Minibinder designs against a bacterial DUF2993 domain-containing protein

Target sequence: MSTHAVPIETCDIRLTGLVLPMGLRVESVTVTGQSLTAMDASPWIRMTDPAELVVTVDVEDIAEFLEKKGPGGLSRFRIETEDGILRVHAVKRILFEVKAVALCRLRIVEGREIHVDLQSVEVAGGASITELVRSQIGEINPLLDVAQLGLPLDMKLLSATPEGGKVVVRGQATAP

Starting minibinder sequence: MKKLLLKLLTQLKEIYTRNPDEIEISVKIKGGENIKITMKITSNKVFYVYDDDDDEEEIELVED

Folding the sequences together gives this model.
Amino acid sequence: MSTHAVPIETCDIRLTGLVLPMGLRVESVTVTGQSLTAMDASPWIRMTDPAELVVTVDVEDIAEFLEKKGPGGLSRFRIETEDGILRVHAVKRILFEVKAVALCRLRIVEGREIHVDLQSVEVAGGASITELVRSQIGEINPLLDVAQLGLPLDMKLLSATPEGGKVVVRGQATAP
Amino acid sequence: MKKLLLKLLTQLKEIYTRNPDEIEISVKIKGGENIKITMKITSNKVFYVYDDDDDEEEIELVED
């Protein structure tokens, strides 16, 4: 049974403006491969080496996602990046506005998920809401799961780094 | 070559159930051709823009 095969020297796939099923908007997903063969029957792609996966999420889109979820009555999210940390600002309204800043790092779990790890919480007025924030983070995690990207590839995440107002996720993609 | 790549992209779209604003595929085929295919997704239609050395075509291929 003869099939057509297309030898590809390089292939770049770029998805822009992807909204995940959970509601988080991903600015871009890129898959960059070399020395591929495209097939007209399964498997659709034959790969010698893993392709590079890069996922970019704007922190403003993360803040919008959190605003819509409204975790723990928190609102007015604003997120900054600083030296590998997300500085997450929010306000909780009890009787008065209470401003909080959560310092968070990102952790890759089993090469599949990105989890938010709370480093510290600073609250104006000395009140501690650290355990409330930690509980809410637990309800939000995972922030991203590779399966939600929906690509017909086996993907493995290697790192997730807050930088330059974005979260840059790097990984590898292989033919399934 | 153009038809095979378009067929593969169509089948990728049938498998891929997410709707980003745009999918761009840039391919350098062994033998020197560079092909750029941009797929823009509107609310109920998918359009392919195929770009090779000679011309640029817009092809409406799929609707929801």

All structures and outcomes here were computed rather than measured, and real binding may differ.

The first design made the replacements I23V, I25T and I29A in the binder's first strand, where the isoleucines had packed on target L15, I13 and V6, respectively. The set was a predicted loss for binding, and the starting sequence remained the running best. The model could not place this binder with confidence. Shrinking all three side chains probably removed too much hydrophobic surface, though their separate effects were unknown.

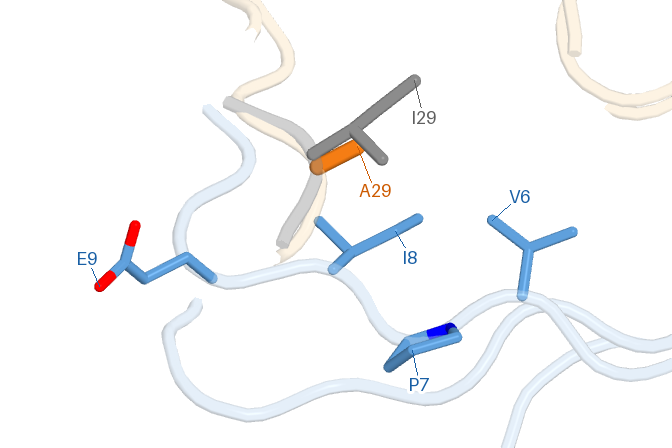
Binder I29A near target V6, P7, I8 and E9, with the old side chain gray, the new one orange and target residues blue. Dashes in these pictures mark polar contacts in a single prediction; the text follows the consensus of the predictions, so the two can differ.

Next came L8P, K28P and I29M. L8, in the binder's first helix, had packed on target A38 and W44, K28 had formed backbone hydrogen bonds with target E9 and T10, and I29 had rested on target V6. Swapping these in was expected to leave a much weaker binder, so they were dropped. No reliable pose emerged. Proline lacks a backbone NH and could have disrupted both the helix and the strand pairing.

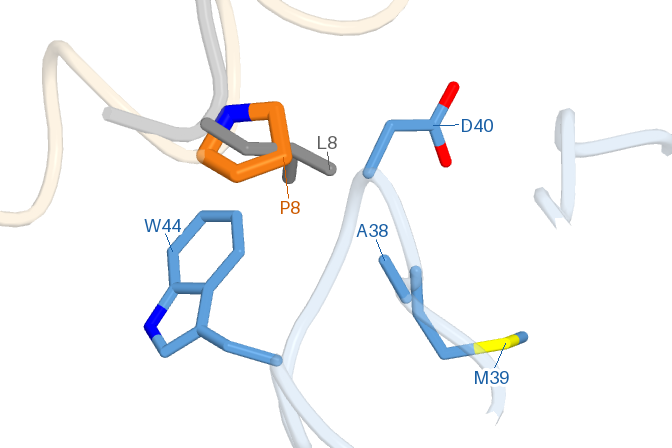
L8P laid onto the earlier pose, near target A38, M39, D40 and W44.

L4I and I23L changed a helix residue that touched target H4 and V6 and a strand residue that touched target L15. In silico, the pair looked like a wash and was not kept. I4 added target A5, A38, M39 and D40 to the old contacts, while L23 stayed on target L15. Binder Y16 lost its hydrogen bond to target L149, so gains and losses may have cancelled.

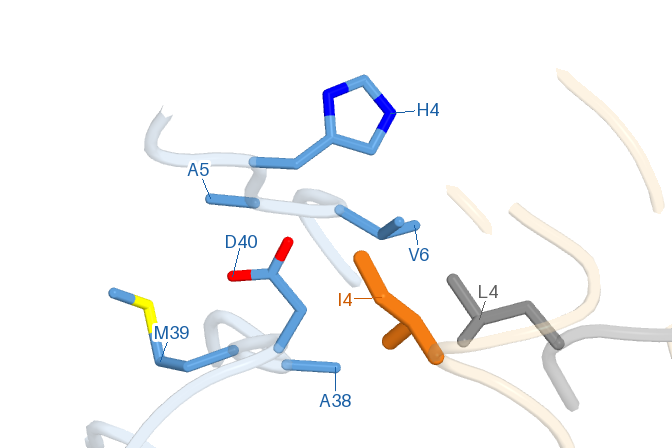
L4I beside target H4, A5, V6, A38, M39 and D40.

L4W was then combined with I15R. L4 had touched target H4 and V6, and I15, in the loop after the helix, had packed on target W44 and P152. The pair was a predicted gain for binding and became the running best. W4 lay against target I8 and A38. R15 kept the P152 contact and hydrogen-bonded to the backbone of target G150 and L151, as binder Y16 now did too. A broad ring suits a nonpolar patch, and arginine can donate to exposed carbonyls, so either replacement could have helped.

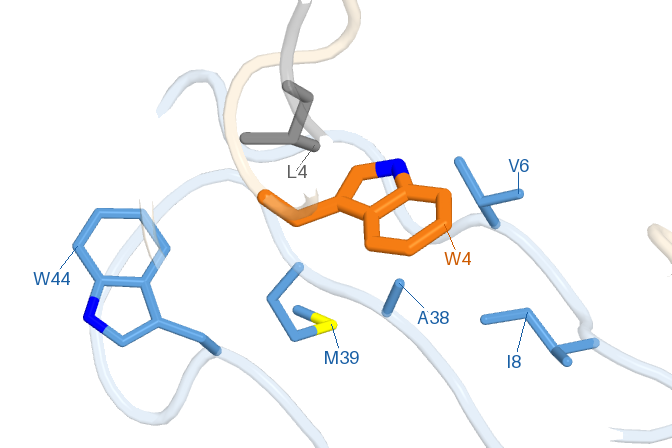
L4W near target V6, I8, A38, M39 and W44, with the old binder laid onto the new pose.

D21K reversed a charge at the start of the binder's strand, where D21 had a backbone hydrogen bond with target T16 and a salt bridge with target R25. The swap was expected to leave a weaker binder and was set aside. K21 kept the backbone bond but lost the salt bridge, with no new contact in return, which may have mattered in this version of the binder.

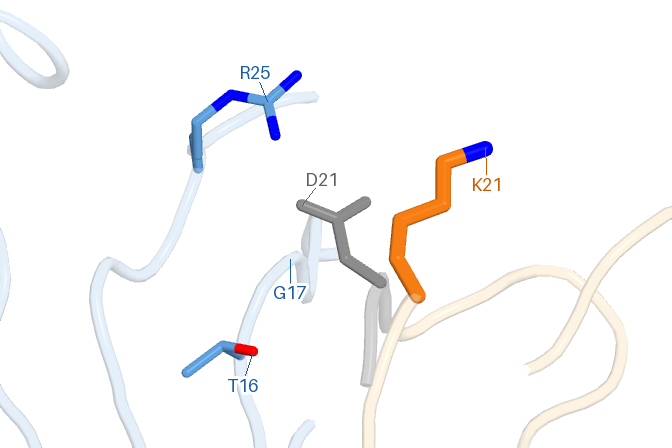
D21K near target T16, G17 and R25.

The next design carried Q11D, Y16N and P20A. In the binder's helix, Q11 had only grazed target P152. In the loop, Y16 had packed on target L15, L18 and G150 and hydrogen-bonded to the target backbone from L149 to L151, while P20 had touched target L15 and L18. Computationally, this looked like an upgrade, and it became the running best. D11 packed on target P152, A20 kept target L18, and N16 hydrogen-bonded to the backbone of target V19 and Q148 while touching target P21. Binder T17 moved against target L15, G150 and L151. The smaller residues may have let the loop settle differently, but no single replacement could be credited.

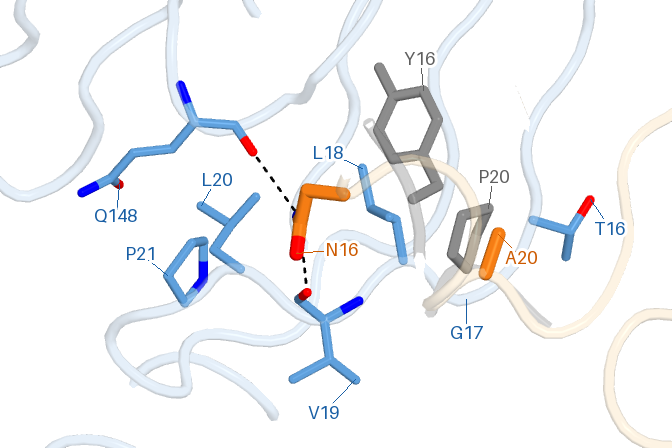
Y16N and P20A near target L18, V19, P21 and Q148, with the old binder laid onto the new pose.

K30R altered the residue just past the binder's strand, which packed on target P7 and shared a backbone hydrogen bond with it. The replacement was predicted to be binding-neutral, and lysine stayed. R30 made the same contacts, as might be expected when one long, positive side chain replaces another.

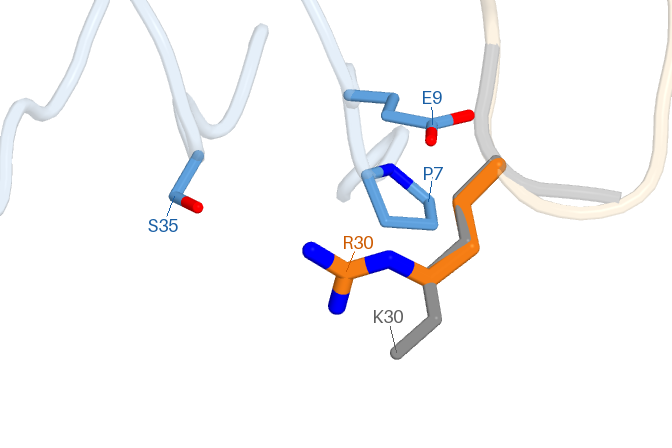
K30R near target P7, E9 and S35.

K7N and K30P followed. Binder K7 had lain on target W44, and K30 had been bonded to the backbone of target P7. Swapping them in left a much weaker binder in the prediction, and neither was retained. N7 still touched target W44. P30 packed on target P7, I8 and E9 but lost the hydrogen bond, probably because proline has no NH to donate. Binder L8 and D11 also came off target I13 and P152.

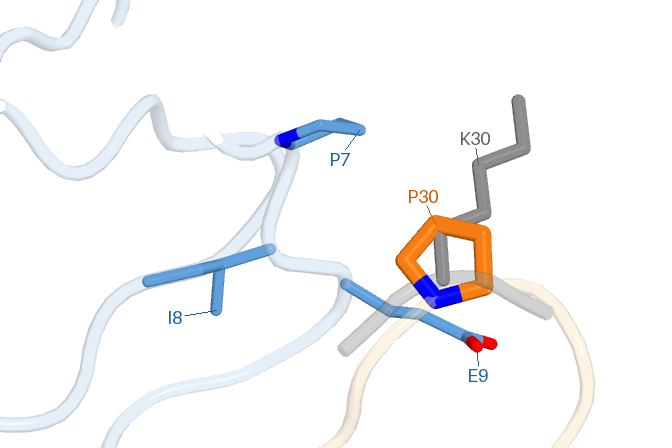
K30P beside target P7, I8 and E9.

N16S and I25L replaced the loop asparagine that bonded to target V19 and Q148 and the strand isoleucine that packed on target I13. In silico, the design looked like a large downgrade and was discarded. S16 only brushed target L15, L149 and G150, and L25 made little contact with target C11, D12 and I13. Serine may have been too short to bridge the same backbone groups, and leucine may have fitted the strand less well than β-branched isoleucine.

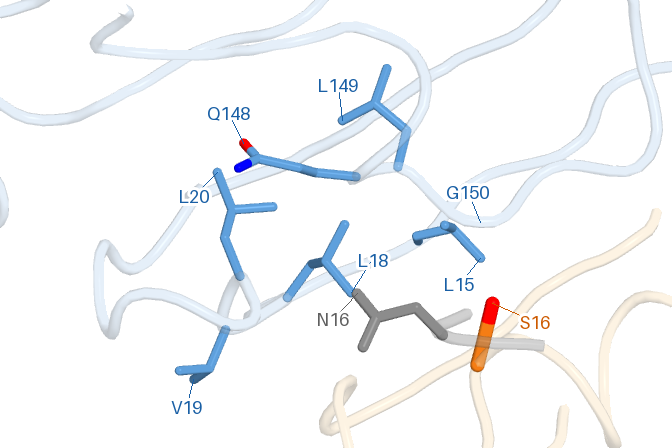
N16S near target L15, V19, Q148, L149 and G150.

L8Q and V27E changed binder residues that packed on target I13 and I8, respectively. Together they were a large predicted loss for binding, and the running best stood. The complex had no dependable pose. Both put polar groups against hydrophobic target residues, and burying the glutamate's charge could have been especially costly.

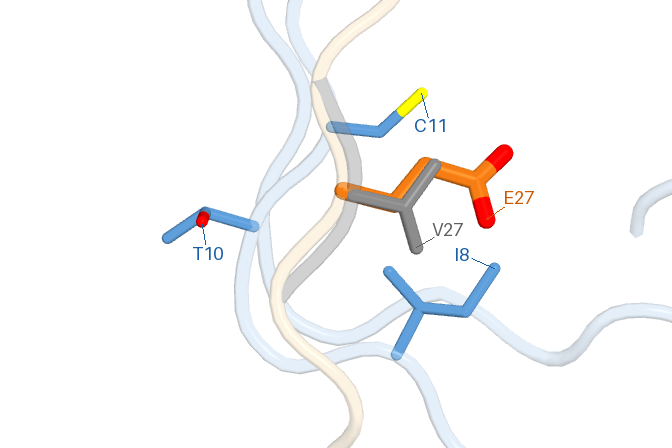
V27E near target I8, T10 and C11.

D21K was tried again, now alongside D11, N16 and A20. Here binder D21 had backbone hydrogen bonds with target T16 and G17, packed on G17 and formed the salt bridge with target R25. The swap was expected to leave a stronger binder, and it became the running best. K21 kept the backbone bonds to T16 and G17, and binder W4 gained target M39. The salt bridge was lost both times, so that loss alone could not explain the opposite outcomes. The remodelled loop may have changed what this position needed.

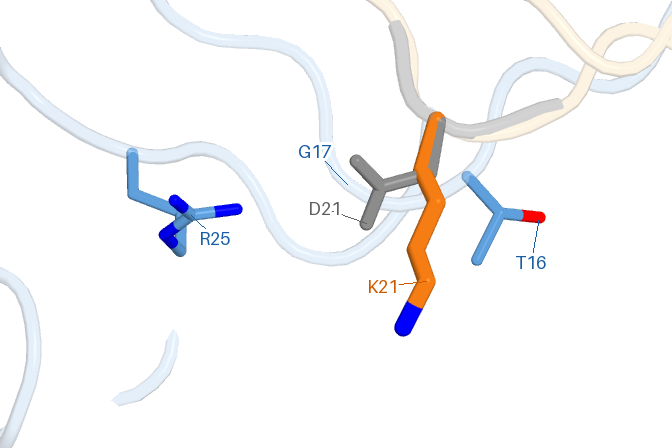
D21K in the later background, near target T16, G17 and R25.

N19K changed a binder loop residue whose backbone paired with target V19. Checked computationally, it looked like a downgrade and was not adopted. K19 kept that bond and added packing on target L18, but binder N16 let go of target V19, P21 and Q148 and turned to target G150. Displacing N16 plausibly cost more than the new packing returned.

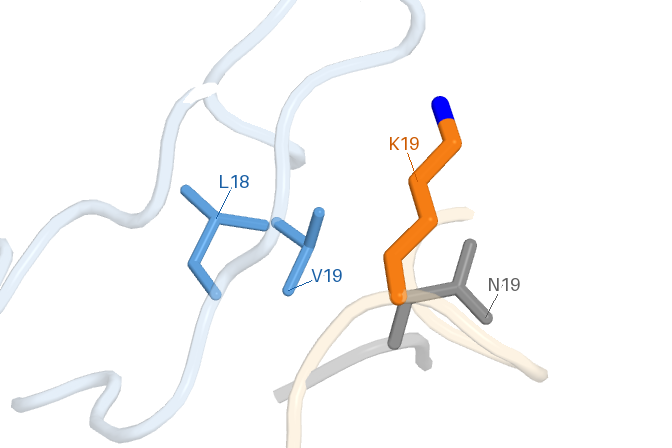
N19K beside target L18 and V19.

D11W, N16L and S26N were made together. Binder D11 had touched target P152, N16 had bonded to target V19 and Q148, and S26 had paired with the backbone of target D12. The combination was a large predicted loss for binding and was dropped. W11 reached target W44 as well as P152, N26 kept the backbone bond, and L16 packed on target L151. Leucine's side chain cannot hydrogen-bond, which made position 16 a likely contributor, although the bulky tryptophan could also have shifted the helix.

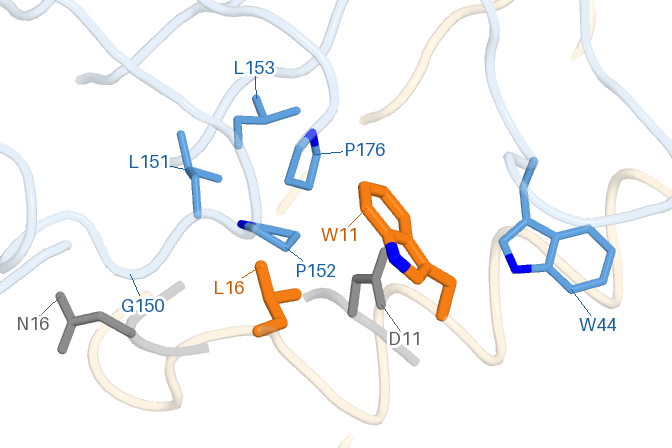
N16L and D11W near target W44, G150, L151 and P152, with the old binder laid onto the new pose.

Another design joined N19K with E24V, at binder positions whose backbones paired with target V19 and R14. Swapping in both was expected to leave a weaker binder, so the running best was unchanged. The backbone bonds survived and K19 touched target L18, but binder N16 again lost target V19, P21 and Q148. The valine evidently did not offset the disturbance seen with N19K.

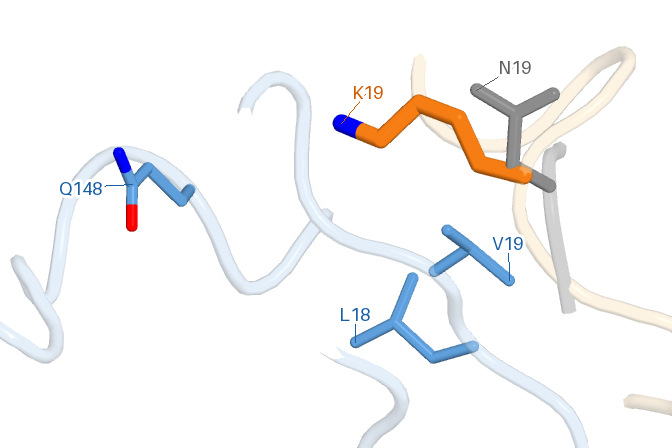
N19K, from the design that also carried E24V, near target L18, V19 and Q148.

E24V was then made alone, at the binder strand position paired with target R14. In silico, it looked like a downgrade and was left out. V24 kept the backbone bond, yet binder N16 shifted to target G150 just as it had with N19K. A negative charge near the target arginine may have been useful, but no salt bridge had been seen there, and the local contacts did not explain the loop's movement.

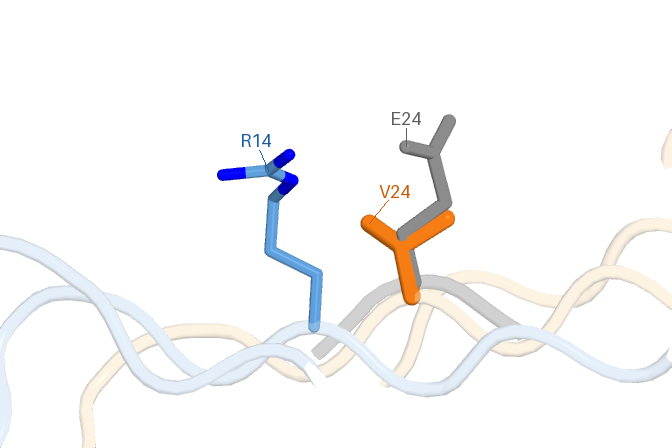
E24V beside target R14.

K30P was also tested by itself, replacing the lysine that packed on and hydrogen-bonded with target P7. It was a large predicted loss for binding and was not kept. P30 touched target P7 and I8 without the bond, and binder W4, L8 and D11 lost target M39, I13 and P152. The proline was therefore enough for a large loss without K7N, probably by loosening the end of the strand pairing.

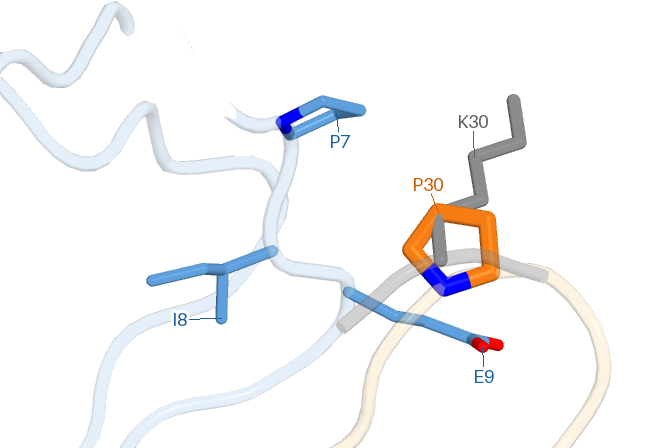
K30P as a single replacement, near target P7, I8 and E9.

K7N was next paired with I29L, changing binder residues that rested on target W44 and V6. The swaps were expected to leave a much weaker binder, and both were dropped. N7 stayed on target W44, while L29 only skimmed target V6 through E9, and the helix again lost target M39, I13 and P152. Leucine's different branching may have spoiled the fit, but K7N was never tested alone and could have shared the responsibility.

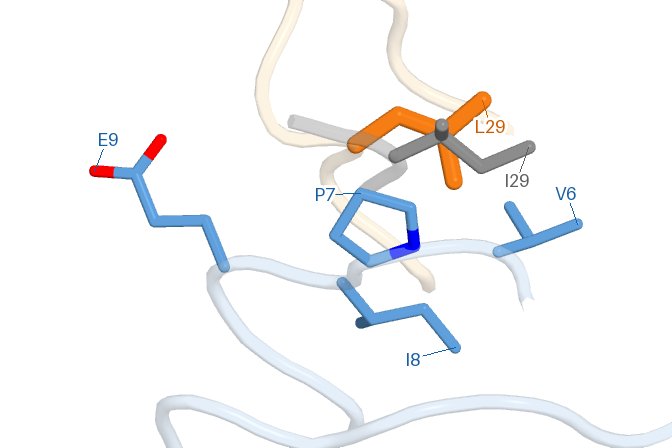
I29L near target V6, P7, I8 and E9.

S43G changed a binder loop residue that had no persistent contact with the target. In the computation it looked like a large downgrade, and serine was retained. G43 made no lasting contact either, yet the binder's helix lost the same contacts with target M39, I13 and P152. Nothing at position 43 explained this directly, although glycine's flexibility may have unsettled the binder's fold.

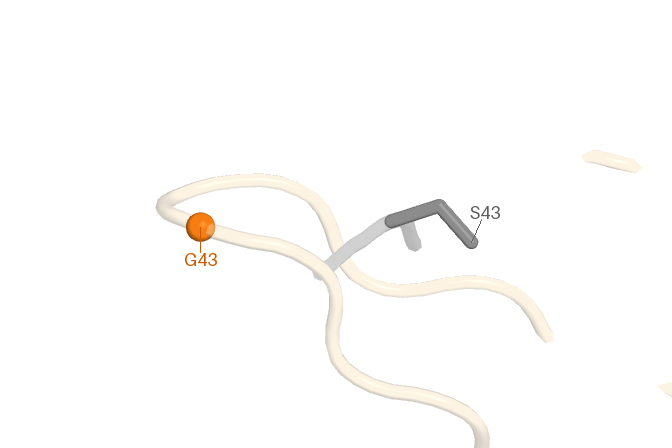
S43G with the old binder laid onto the new pose and no target residue near enough to draw.

The best design overall carried L4W, Q11D, I15R, Y16N, P20A and D21K. It had a confidently modelled interface and was predicted to bind far better than the starting design.

Final minibinder sequence: MKKWLLKLLTDLKERNTRNAKEIEISVKIKGGENIKITMKITSNKVFYVYDDDDDEEEIELVED

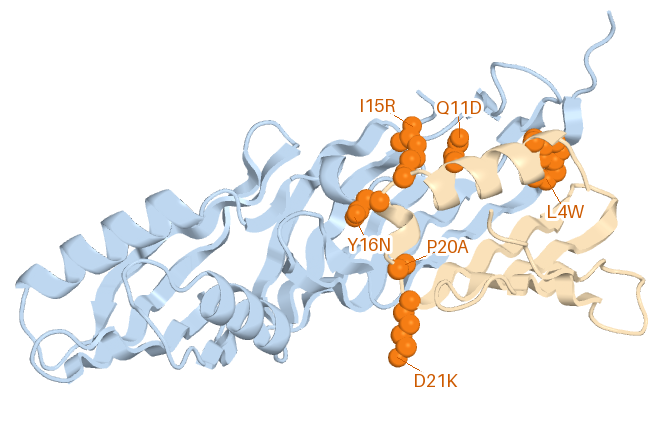
The whole final complex, with the target pale blue, the binder pale orange and side chains that differ from the start as orange spheres.

For this target, the predictions favored a binder strand, residues 21 to 30, paired backbone to backbone with the target stretch from G17 to P7. They favored β-branched hydrophobic side chains along it, with binder I23 on target L15, V27 on target I8, I29 on target V6, and isoleucine kept at 25, although leucine at 23 was tolerated alongside L4I. Binder position 24 did better with glutamate than valine, position 30 accepted lysine or arginine, and lysine at 21 helped only after positions 11, 16 and 20 had changed.

In the binder's helix, the favored arrangement put a large aromatic residue at 4 against target I8, A38 and M39, K7 on target W44, a hydrophobic residue at 8 on target I13, and D11 by target P152. In the loop, it used polar side chains able to reach the target backbone, with R15 at target L151 and N16 at target V19 and Q148, supported by binder T17, N19 and a small A20. Many of these preferences came from combined replacements and remained inferences. The predictions argued against proline in the paired stretch, especially at 30, polar or undersized residues at the hydrophobic contacts, changes that displaced binder N16, and glycine at binder position 43, even though it lay away from the interface.